# Side chains at the interface of a nanobody and a tRNA deaminase

A phenylalanine on the first helix of the target, its aromatic ring set among glutamates and lysines, was the landmark of this binding site. Close by lay a second phenylalanine, the N-terminal stretch of the chain and a loop leading into a strand. The target was the tRNA-specific adenosine deaminase of a Clostridiales bacterium, and the binder was a nanobody (VHH).

Target sequence: MTDDITDEEKDIFFMKEALKEAKKSYKKDEVPVGAVLVKEGKIVARGHNNKENKNNPLGHAEIIAINKYCKKYNTWRLNDVTMYVTLEPCLMCSSILQQVRIARTVIAANDPKTGAMGSIININDIKSNHKICIEKGILLEESEELLKTFFKRLRDEKKRKKENI

Starting nanobody: EVQLVESGGGLVQPGGSLTLSCAASGFTVSDAQWAWYRQAPGKKRELVAGIRLSGSTIYADSVKGRFTISRDNAKNSVYLQMNSLRAEDTAVYYCAALYYDEDEGRLNDYWGQGTLVTVSS

Backbone model:
């Protein structure tokens, strides 16, 4: 039972890069979700959540990264690409990942309220022409801590606003 | 060009010691994560020891307390000190590095060619 530590350490490295993207969202008062796309060991696109500041319901980290990749490489297929994402994709993002034929999705934290890669539903259980390789738990604690810190800050700010009225 | 060159292998009696060296060129050893792997005849390659960017180390249970991984930034080298050697430690030993090339935006893995360690009375 000996895993190749080099392969696991690659996943940890790229998830750290996705967490750096999530921290950019944190600084903008967005839910801190980040994503990176990797092809043949190279980071080929990055994205972080930017829904509130742009009034854009498609402003999810996953969609932003996919759009950047597709524009840069003039394609809509990601069949040899791995996504690293700090929070389990919702059904919207999971459906897009399936549509673009993503090869692999590596997830840090689960999303029990909206996650569609094992929590409320698993996109692979829906009949389709493509199955995604889904891996979970890479840097789970680090991602959960960032999310918990963000939501604590939102609660504290809401309390301050009530006190100033 | 990146190269990893192992040295220090050889024949040793049970209970003896060896120091394996892995000299790196093309990047600084402190910028990579390192591991030693070994492969005995007819067996899968297995992790022996590793050292992360942070400097934290890990060891296979079979070598814990007997082997020590280290790095020397001045010599740009990684070492495996092997003490209390046993017949089951006989294998080809490989060093491996995981290095992020910021200019290319690429995470690379590099492997040495291997050095043979034989433990025999």
């Amino acid at each position: 039972m000996t895993d190749d530590i080099t392969d696991e350490e690659k996943d940890i490295f790229f998830m750290k890069e996705a967490l750096k993207e999530a921290k950019k969202s944190y600084k903008k008062d967005e839910v801190p979700v980040g994503a990176v796309l990797v092809k043949e060991g190279k980071i080929v696109a990055r994205g972080h959540n930017n829904k509130e500041n742009k009034n854009n319901p498609l402003g999810h980290a996953e969609i932003i990264a996919i759009n950047k990749y597709c524009k840069k490489y003039n394609t809509w297929r990601l069949n040899d690409v791995t996504m690293y994402v700090t929070l389990e994709p919702c059904l919207m993002c999971s459906s897009i990942l399936q549509q673009v034929r993503i090869a692999r999705t590596v997830i840090a934290a689960n999303d029990p309220k909206t996650g569609a890669m094992g929590s409320i539903i698993n996109i692979n259980d829906i009949k389709s022409n493509h199955k995604i390789c889904i891996e979970k738990g890479i840097l789970l604690e680090e991602s959960e801590e960032l999310l918990k810190t963000f939501f604590k800050r939102l609660r504290d700010e809401k309390k301050r606003k009530k006190e100033n009225i | 060009e990146v190269q990893l060159v192992e040295s220090g292998g050889g024949l040793v009696q049970p209970g003896g010691s060896l120091t394996l060296s892995c000299a790196a060129s093309g990047f600084t050893v402190s910028d990579a994560q390192w591991a030693w792997y070994r492969q005995a005849p007819g067996k899968k390659r297995e992790l022996v020891a590793g050292i992360r960017l942070s400097g934290s180390t890990i060891y296979a249970d079979s070598v814990k307390g007997r082997f020590t991984i280290s790095r020397d930034n001045a010599k740009n080298s990684v070492y495996l000190q092997m003490n209390s050697l046993r017949a089951e430690d006989t294998a080809v030993y490989y060093c491996a590095a995981l290095y992020y090339d910021e200019d290319e935006g690429r995470l690379n893995d590099y492997w040495g060619q291997g050095t043979l360690v034989t433990v025999s009375s």

Everything said here about binding, structures and outcomes alike, came from computational prediction and was not measured. Each variant was made from the running best, initially the starting nanobody, and compared with it. Residue numbers run sequentially along each chain and follow no antibody scheme. All mutations were in the nanobody, and target residues are labelled as such.

## CDR1 and CDR3 along the first helix

The first variant, Gln33Ala in CDR1, came out ahead in the prediction. Gln33 had formed a hydrogen bond with target Glu9, which the alanine only grazed. Nearby, the binder's Arg52 gained packing against target Glu9 and a salt bridge with target Glu8, while the backbone of its Leu53 formed a hydrogen bond to that same Glu9. A backbone hydrogen bond between binder Gly105 and target Ile43 was lost. The smaller side chain may have let CDR2 settle closer to the helix, repaying the bonds given up. Ala33 was carried forward.

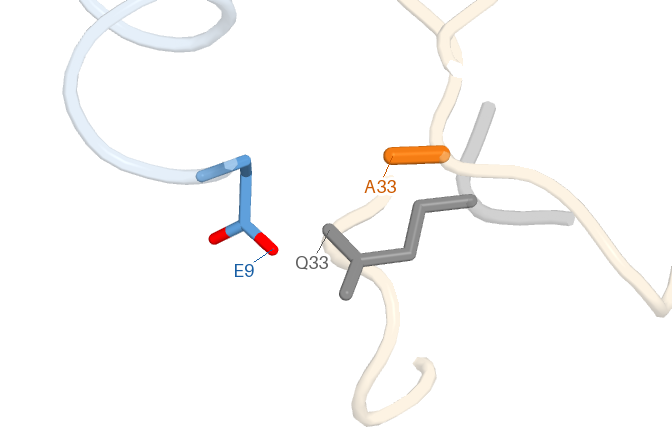
Gln33Ala beside target Glu9, with the old side chain in gray, the new one in orange and the target in blue. Dashes in these pictures mark polar contacts in a single prediction; the text counts only contacts that most of the models share.

Tyr100Leu, in CDR3, brought a predicted gain. The tyrosine had rested on target Phe13, the landmark ring, whereas the leucine lay against target Phe14 and Glu17. The nanobody shifted, so that its Ala33 met target Phe13 and its Ala35 and Tyr37 met target Met1. It gave up the contact of its Leu47 with target Ile5, along with the salt bridge and backbone bond that CDR2 had just acquired. A compact, branched side chain probably suited this stretch of helix and left the landmark ring accessible to CDR1. This variant became the running best.

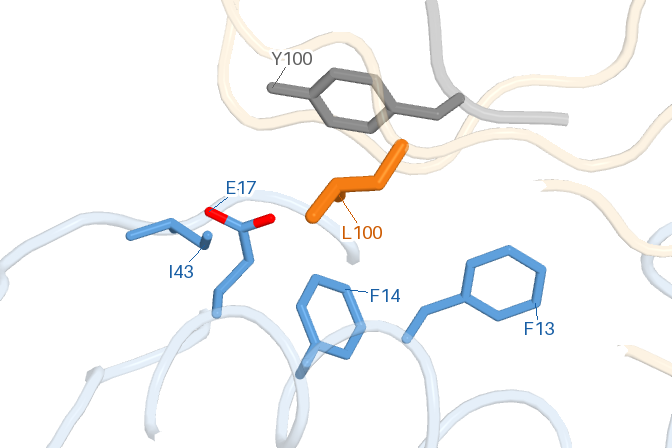
Tyr100Leu with target Phe13, Phe14, Glu17 and Ile43.

Glu102Lys, a charge reversal in CDR3, left predicted binding essentially unchanged. Glu102 had made a salt bridge with target Lys20, and the lysine found no lasting partner. Among other adjustments, binder Arg52 lost its salt bridge with target Glu9, while the backbone of binder Leu53 regained its bond to that glutamate. Exposed salt bridges often contribute little because water solvates the separated charges well, which may have been the case here. The running best kept Glu102.

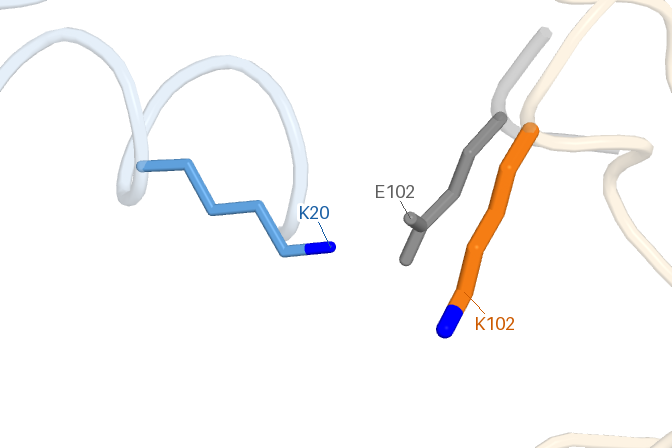
Glu102Lys with target Lys20.

## The CDR loops around target Glu9 and Phe13

Arg52Leu, in CDR2, was predicted to diminish binding sharply. The arginine had lain against target Glu9 and paired with its charge. With leucine, the nanobody could not be placed reliably, so there were no new contacts to interpret. The previous variant had lost the same salt bridge at no evident cost, which suggested that more than the ion pair was involved. Arginine's reach and polar tip may both have suited this acidic patch better than a short hydrocarbon did. Arg52 stayed.

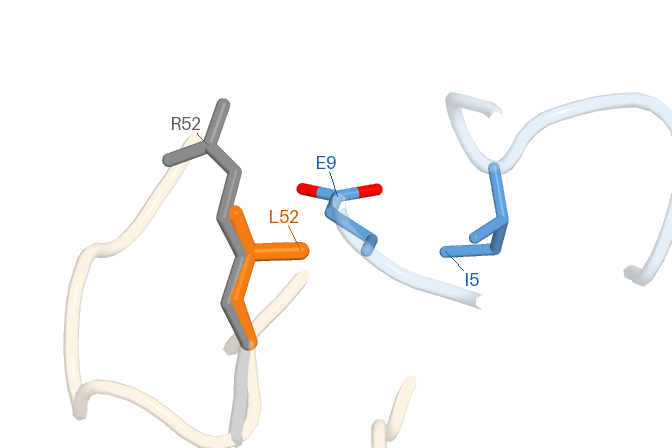
Arg52Leu laid onto the earlier design's pose, with target Ile5 and Glu9.

The CDR3 pair Ala97Val and Leu107His produced a large predicted loss. Ala97 had only brushed target Met1. Leu107 had nestled among target Lys10, Phe13 and Phe14, with its backbone hydrogen-bonded to that of target Gly41. The variant yielded no trustworthy arrangement of the complex. A polar imidazole may have been ill suited to a surface of aromatic rings and lysine methylenes, or the branched valine may have disturbed the base of the loop. The two effects could not be separated, and neither mutation was kept.

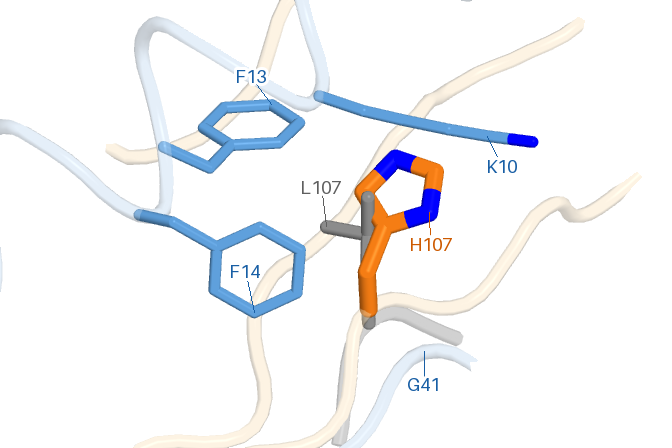
Leu107His with target Lys10, Phe13, Phe14 and Gly41.

With Asp31Asn in CDR1 and Leu53Phe in CDR2, the next variant came out far behind in the prediction. Asp31 had made glancing contact with target Phe13, and the asparagine held no steady contact. Leu53 had leaned on target Phe13 and Lys16, while the phenylalanine lay on target Glu9 and Phe13 and bonded to the glutamate through its backbone. The nanobody moved, gaining contacts around target Ile5, Glu9 and Lys10, but its Ala33 left target Phe13 and its Ala35 and Tyr37 left target Met1. The larger ring could have driven that movement, although a role for Asn31 was not excluded. Both mutations were dropped.

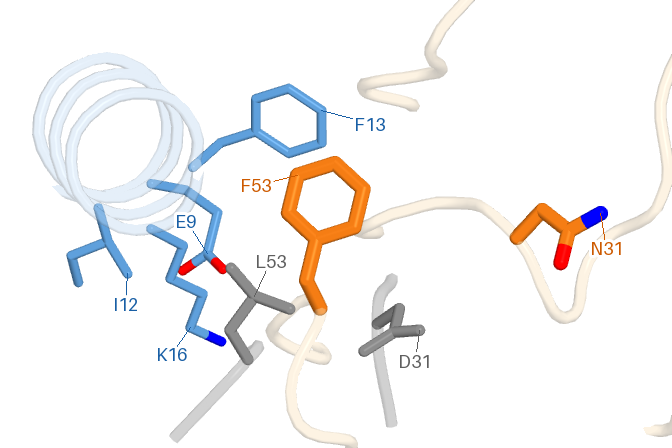
Leu53Phe and Asp31Asn with target Glu9, Ile12, Phe13 and Lys16.

## The target's N-terminus and the rim of the site

Leu98Tyr, in CDR3, led to a steep predicted loss. Leu98 had touched target Met1, Ile5 and Phe13, joining the N-terminal stretch and the helix in one hydrophobic cluster. Tyrosine kept only the contact with the phenylalanine. The binder's Ala35 and Tyr37 also came away from target Met1, and Tyr37 lost its hydrogen bond to target Asp4. The long, rigid ring seemed to leave too little room for the N-terminus to lie against the nanobody. Leu98 was retained.

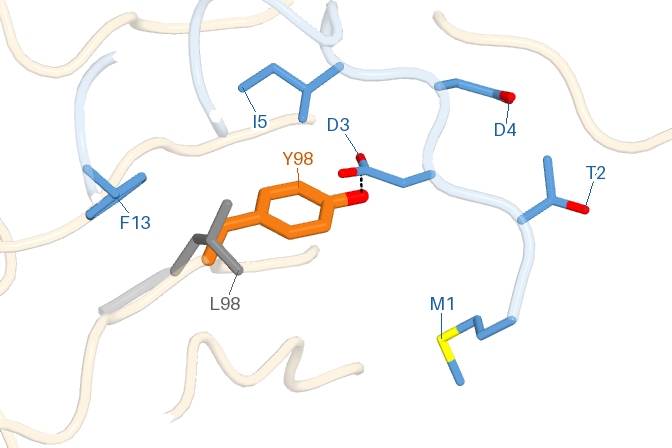
Leu98Tyr with target Met1, Thr2, Asp3, Asp4, Ile5 and Phe13.

Ile58Tyr in CDR2, combined with Glu102Lys, was predicted to boost binding. Ile58 had had no consistent contact, and the tyrosine just reached target Ile5. Lys102 again gave up the salt bridge with target Lys20 and found nothing in its place. Because Glu102Lys alone had been neutral in the same background, the gain probably came from Tyr58 or from the combination, though so light a contact did not explain it. Both mutations entered the running best.

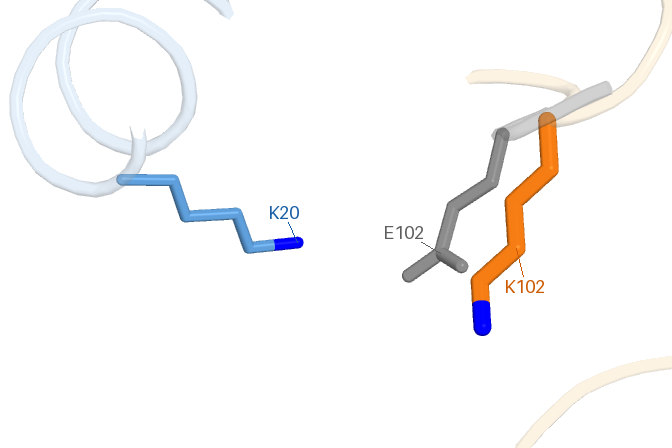
Glu102Lys, as part of the double mutation, with target Lys20.

## CDR3 across the hydrophobic centre

Leu100Tyr restored the starting residue at that position, and the variant fell far behind in the prediction. Like the leucine, the tyrosine lay against target Phe14 and Glu17, and it also reached target Ile43. A close approach of like charges, binder Arg106 and target Lys42, disappeared too. These changes looked favorable and did not account for the loss. Still, the exchange had now favored leucine in both directions, a reminder that touching more of the target need not mean fitting it better. Leu100 remained.

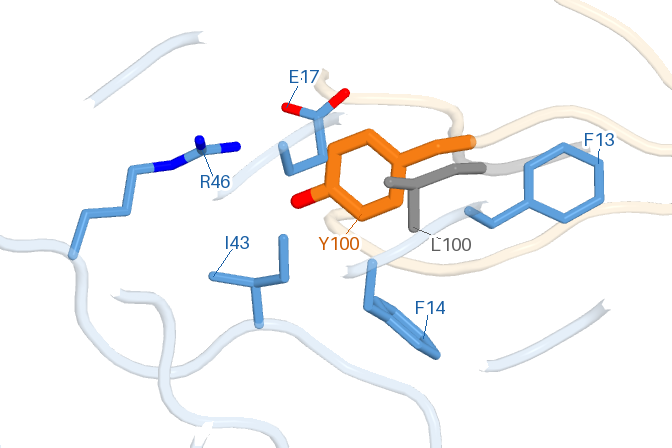
Leu100Tyr with target Phe13, Phe14, Glu17, Ile43 and Arg46.

For Leu98Phe, the prediction was a large loss. The ring lay against target Thr2, Asp4 and Ile5, abandoning the leucine's contacts with target Met1 and Phe13. Binder Leu107 picked up target Thr2, but binder Ala35 and Tyr37 again parted from target Met1, and the hydrogen bond to target Asp4 was lost. Since phenylalanine disturbed the same region as tyrosine had, the shape and bulk of the ring were a likelier cause than the hydroxyl. The mutation was set aside.

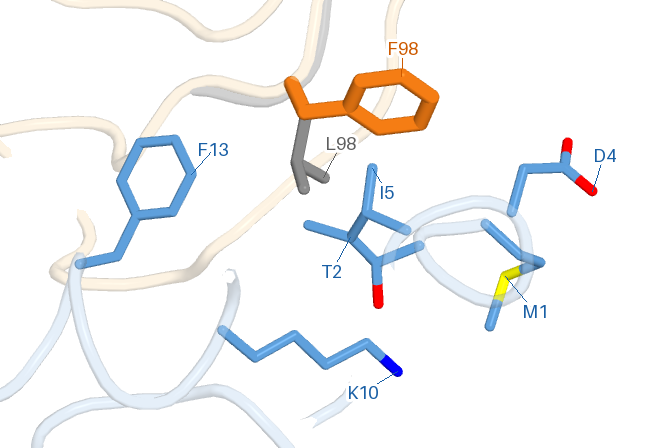
Leu98Phe with target Met1, Thr2, Asp4, Ile5, Lys10 and Phe13.

Leu107Val shortened a side chain by one carbon and was predicted to diminish binding greatly. Valine kept the same partners, target Lys10, Phe13 and Phe14, as well as the backbone bond to target Gly41. The nanobody as a whole shifted, however. Its Leu53 and Leu98 gained target Glu9 and Lys10 respectively, while its Ala33 lost target Phe13 and its Ala35 and Tyr37 lost target Met1. One reading was that the shorter residue could reach its patch only by drawing the rest of the binder out of position. The running best kept Leu107.

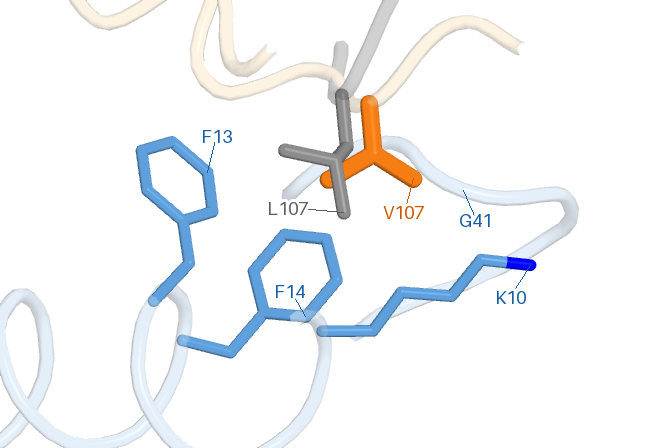
Leu107Val with target Lys10, Phe13, Phe14 and Gly41.

Leu98Lys together with Leu100Tyr came out far behind in the prediction. The two leucines had covered target Met1, Ile5, Phe13, Phe14 and Glu17 between them, and no dependable model of the complex emerged once they were replaced. Burying a lysine's charge in a hydrophobic cluster is usually costly. Yet Leu100Tyr alone had already caused a large predicted loss, so the lysine's share was unknown. Neither mutation went forward.

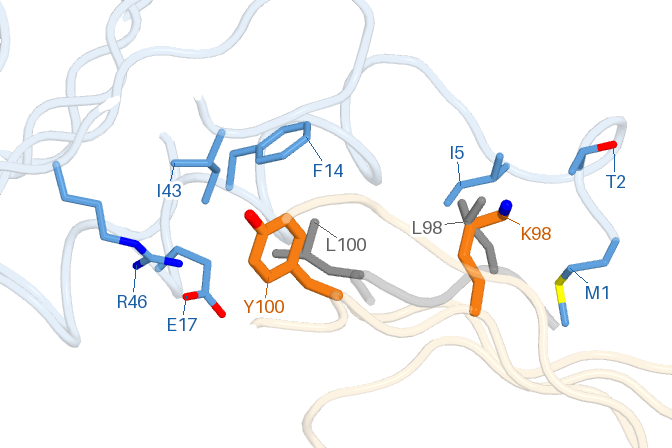
Leu98Lys and Leu100Tyr with target Met1, Thr2, Ile5, Phe14, Glu17, Ile43 and Arg46.

## The target loop and the flank of the helix

Arg106Ser, in CDR3, gave a predicted loss. The arginine had hydrogen-bonded to the backbone of target Glu40 and stretched along target Lys42, despite their like charges. Serine merely skimmed target Gly41 and Lys42. The hydrogen bond and the packing of the long side chain apparently outweighed any repulsion, and Arg106 was kept.

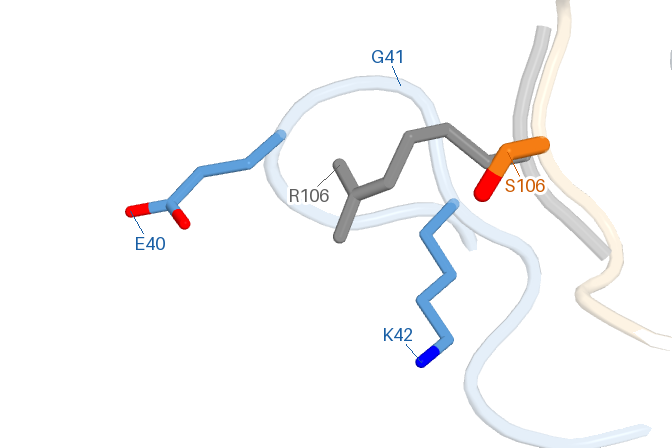
Arg106Ser with target Glu40, Gly41 and Lys42.

Leu53Tyr, in CDR2, was predicted to diminish binding by a wide margin. The tyrosine preserved the leucine's contacts with target Phe13 and Lys16 and added a hydrogen bond from its backbone to target Glu9. Across the interface, though, binder Ala35 and Tyr37 lost target Met1, and Tyr37 no longer bonded to target Asp4. The earlier variant containing Phe53 had also lost this methionine packing, suggesting that an aromatic ring here was accommodated at the expense of distant contacts. Leu53 stayed in place.

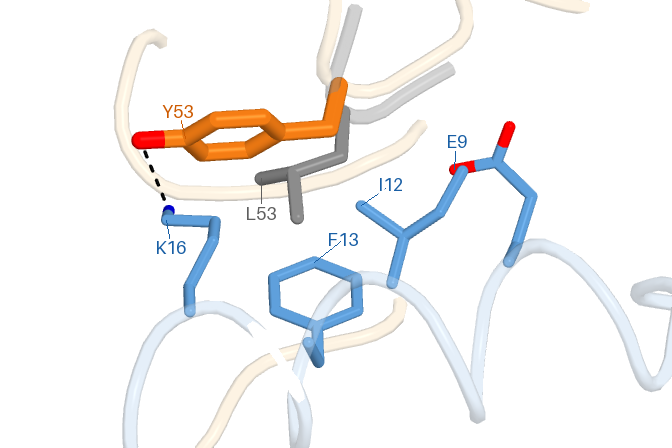
Leu53Tyr with target Glu9, Ile12, Phe13 and Lys16.

## The base of CDR3 beside target Met1 and Thr2

Pairing Ala97Ile with Leu98Met resulted in a heavy predicted loss. Ile97 lacked even the alanine's faint contact with target Met1. Met98 held on to target Phe13 but exchanged target Met1 and Ile5 for target Glu9 and Lys10. The binder's Ala35 and Ala96 also lost target Met1, and its Leu100 lost target Phe14. Either the added bulk at position 97 or the flexible, unbranched chain at 98 could have loosened the cluster. The pair was discarded.

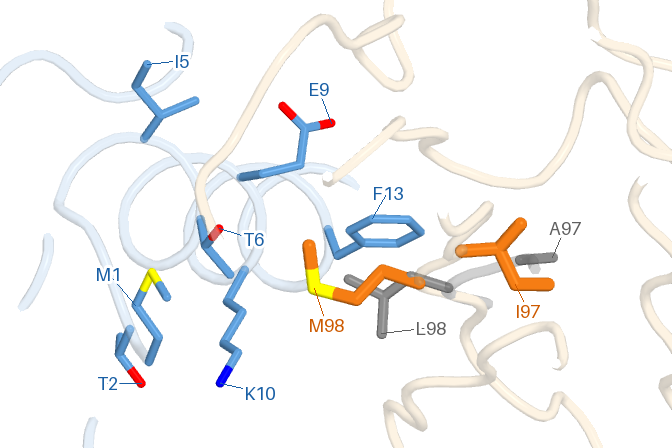
Leu98Met and Ala97Ile with target Met1, Thr2, Ile5, Thr6, Glu9, Lys10 and Phe13.

Asp109Gly came out behind in the prediction. The aspartate had sat against target Met1 and Thr2, hydrogen-bonding to both the backbone and the side chain of the threonine. Glycine retained only a marginal contact with that residue. Removing the carboxylate probably released a polar hold on the N-terminus, and glycine may also have made the loop more mobile. Asp109 was retained.

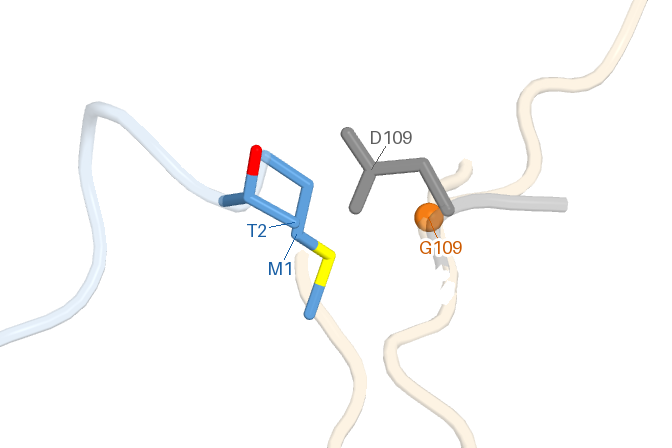
Asp109Gly with target Met1 and Thr2.

## The interface as a whole

The best design overall carried Gln33Ala, Ile58Tyr, Tyr100Leu and Glu102Lys. It came out far ahead of the starting nanobody in the prediction, and its interface was modelled with confidence.

Final nanobody: EVQLVESGGGLVQPGGSLTLSCAASGFTVSDAAWAWYRQAPGKKRELVAGIRLSGSTYYADSVKGRFTISRDNAKNSVYLQMNSLRAEDTAVYYCAALYLDKDEGRLNDYWGQGTLVTVSS

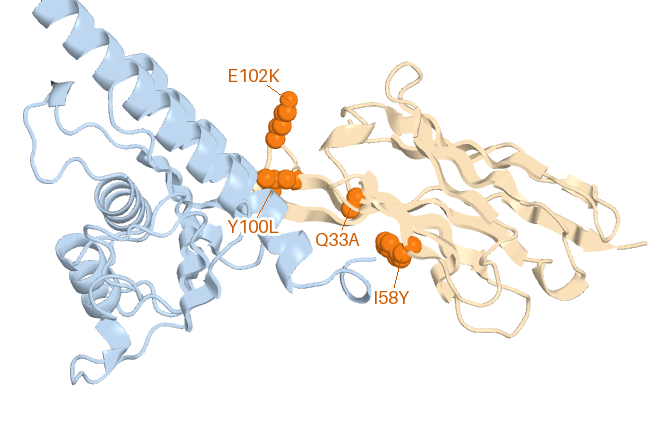
The final complex, with the target in pale blue, the nanobody in pale orange and the side chains that differ from the start as orange spheres.

The predictions favored a binder that covered target Phe13 and Phe14 with leucines while holding target Met1 against its Ala35, Tyr37, Ala96 and Trp111. Binder Leu53, Leu100 and Leu107 lined the helix, Leu98 linked it to the N-terminus, and a small alanine was preferred to glutamine at position 33. Around this centre the predictions favored polar side chains on the binder: Arg52 beside target Glu9, Arg106 reaching the backbone of target Glu40, and Asp109 bonding to target Thr2. Binder position 102 tolerated either charge, and tyrosine at 58 was favored alongside Lys102.

The changes to avoid, by the same predictions, were aromatic rings at binder positions 53, 98 and 100, a shorter side chain at 107, and removal of the polar groups at 52, 106 and 109. Several large predicted losses coincided with a weakened hold on target Met1, even when the mutated residue kept its own partners, so the favored side chains were those that fitted locally and also left the target's N-terminus in place.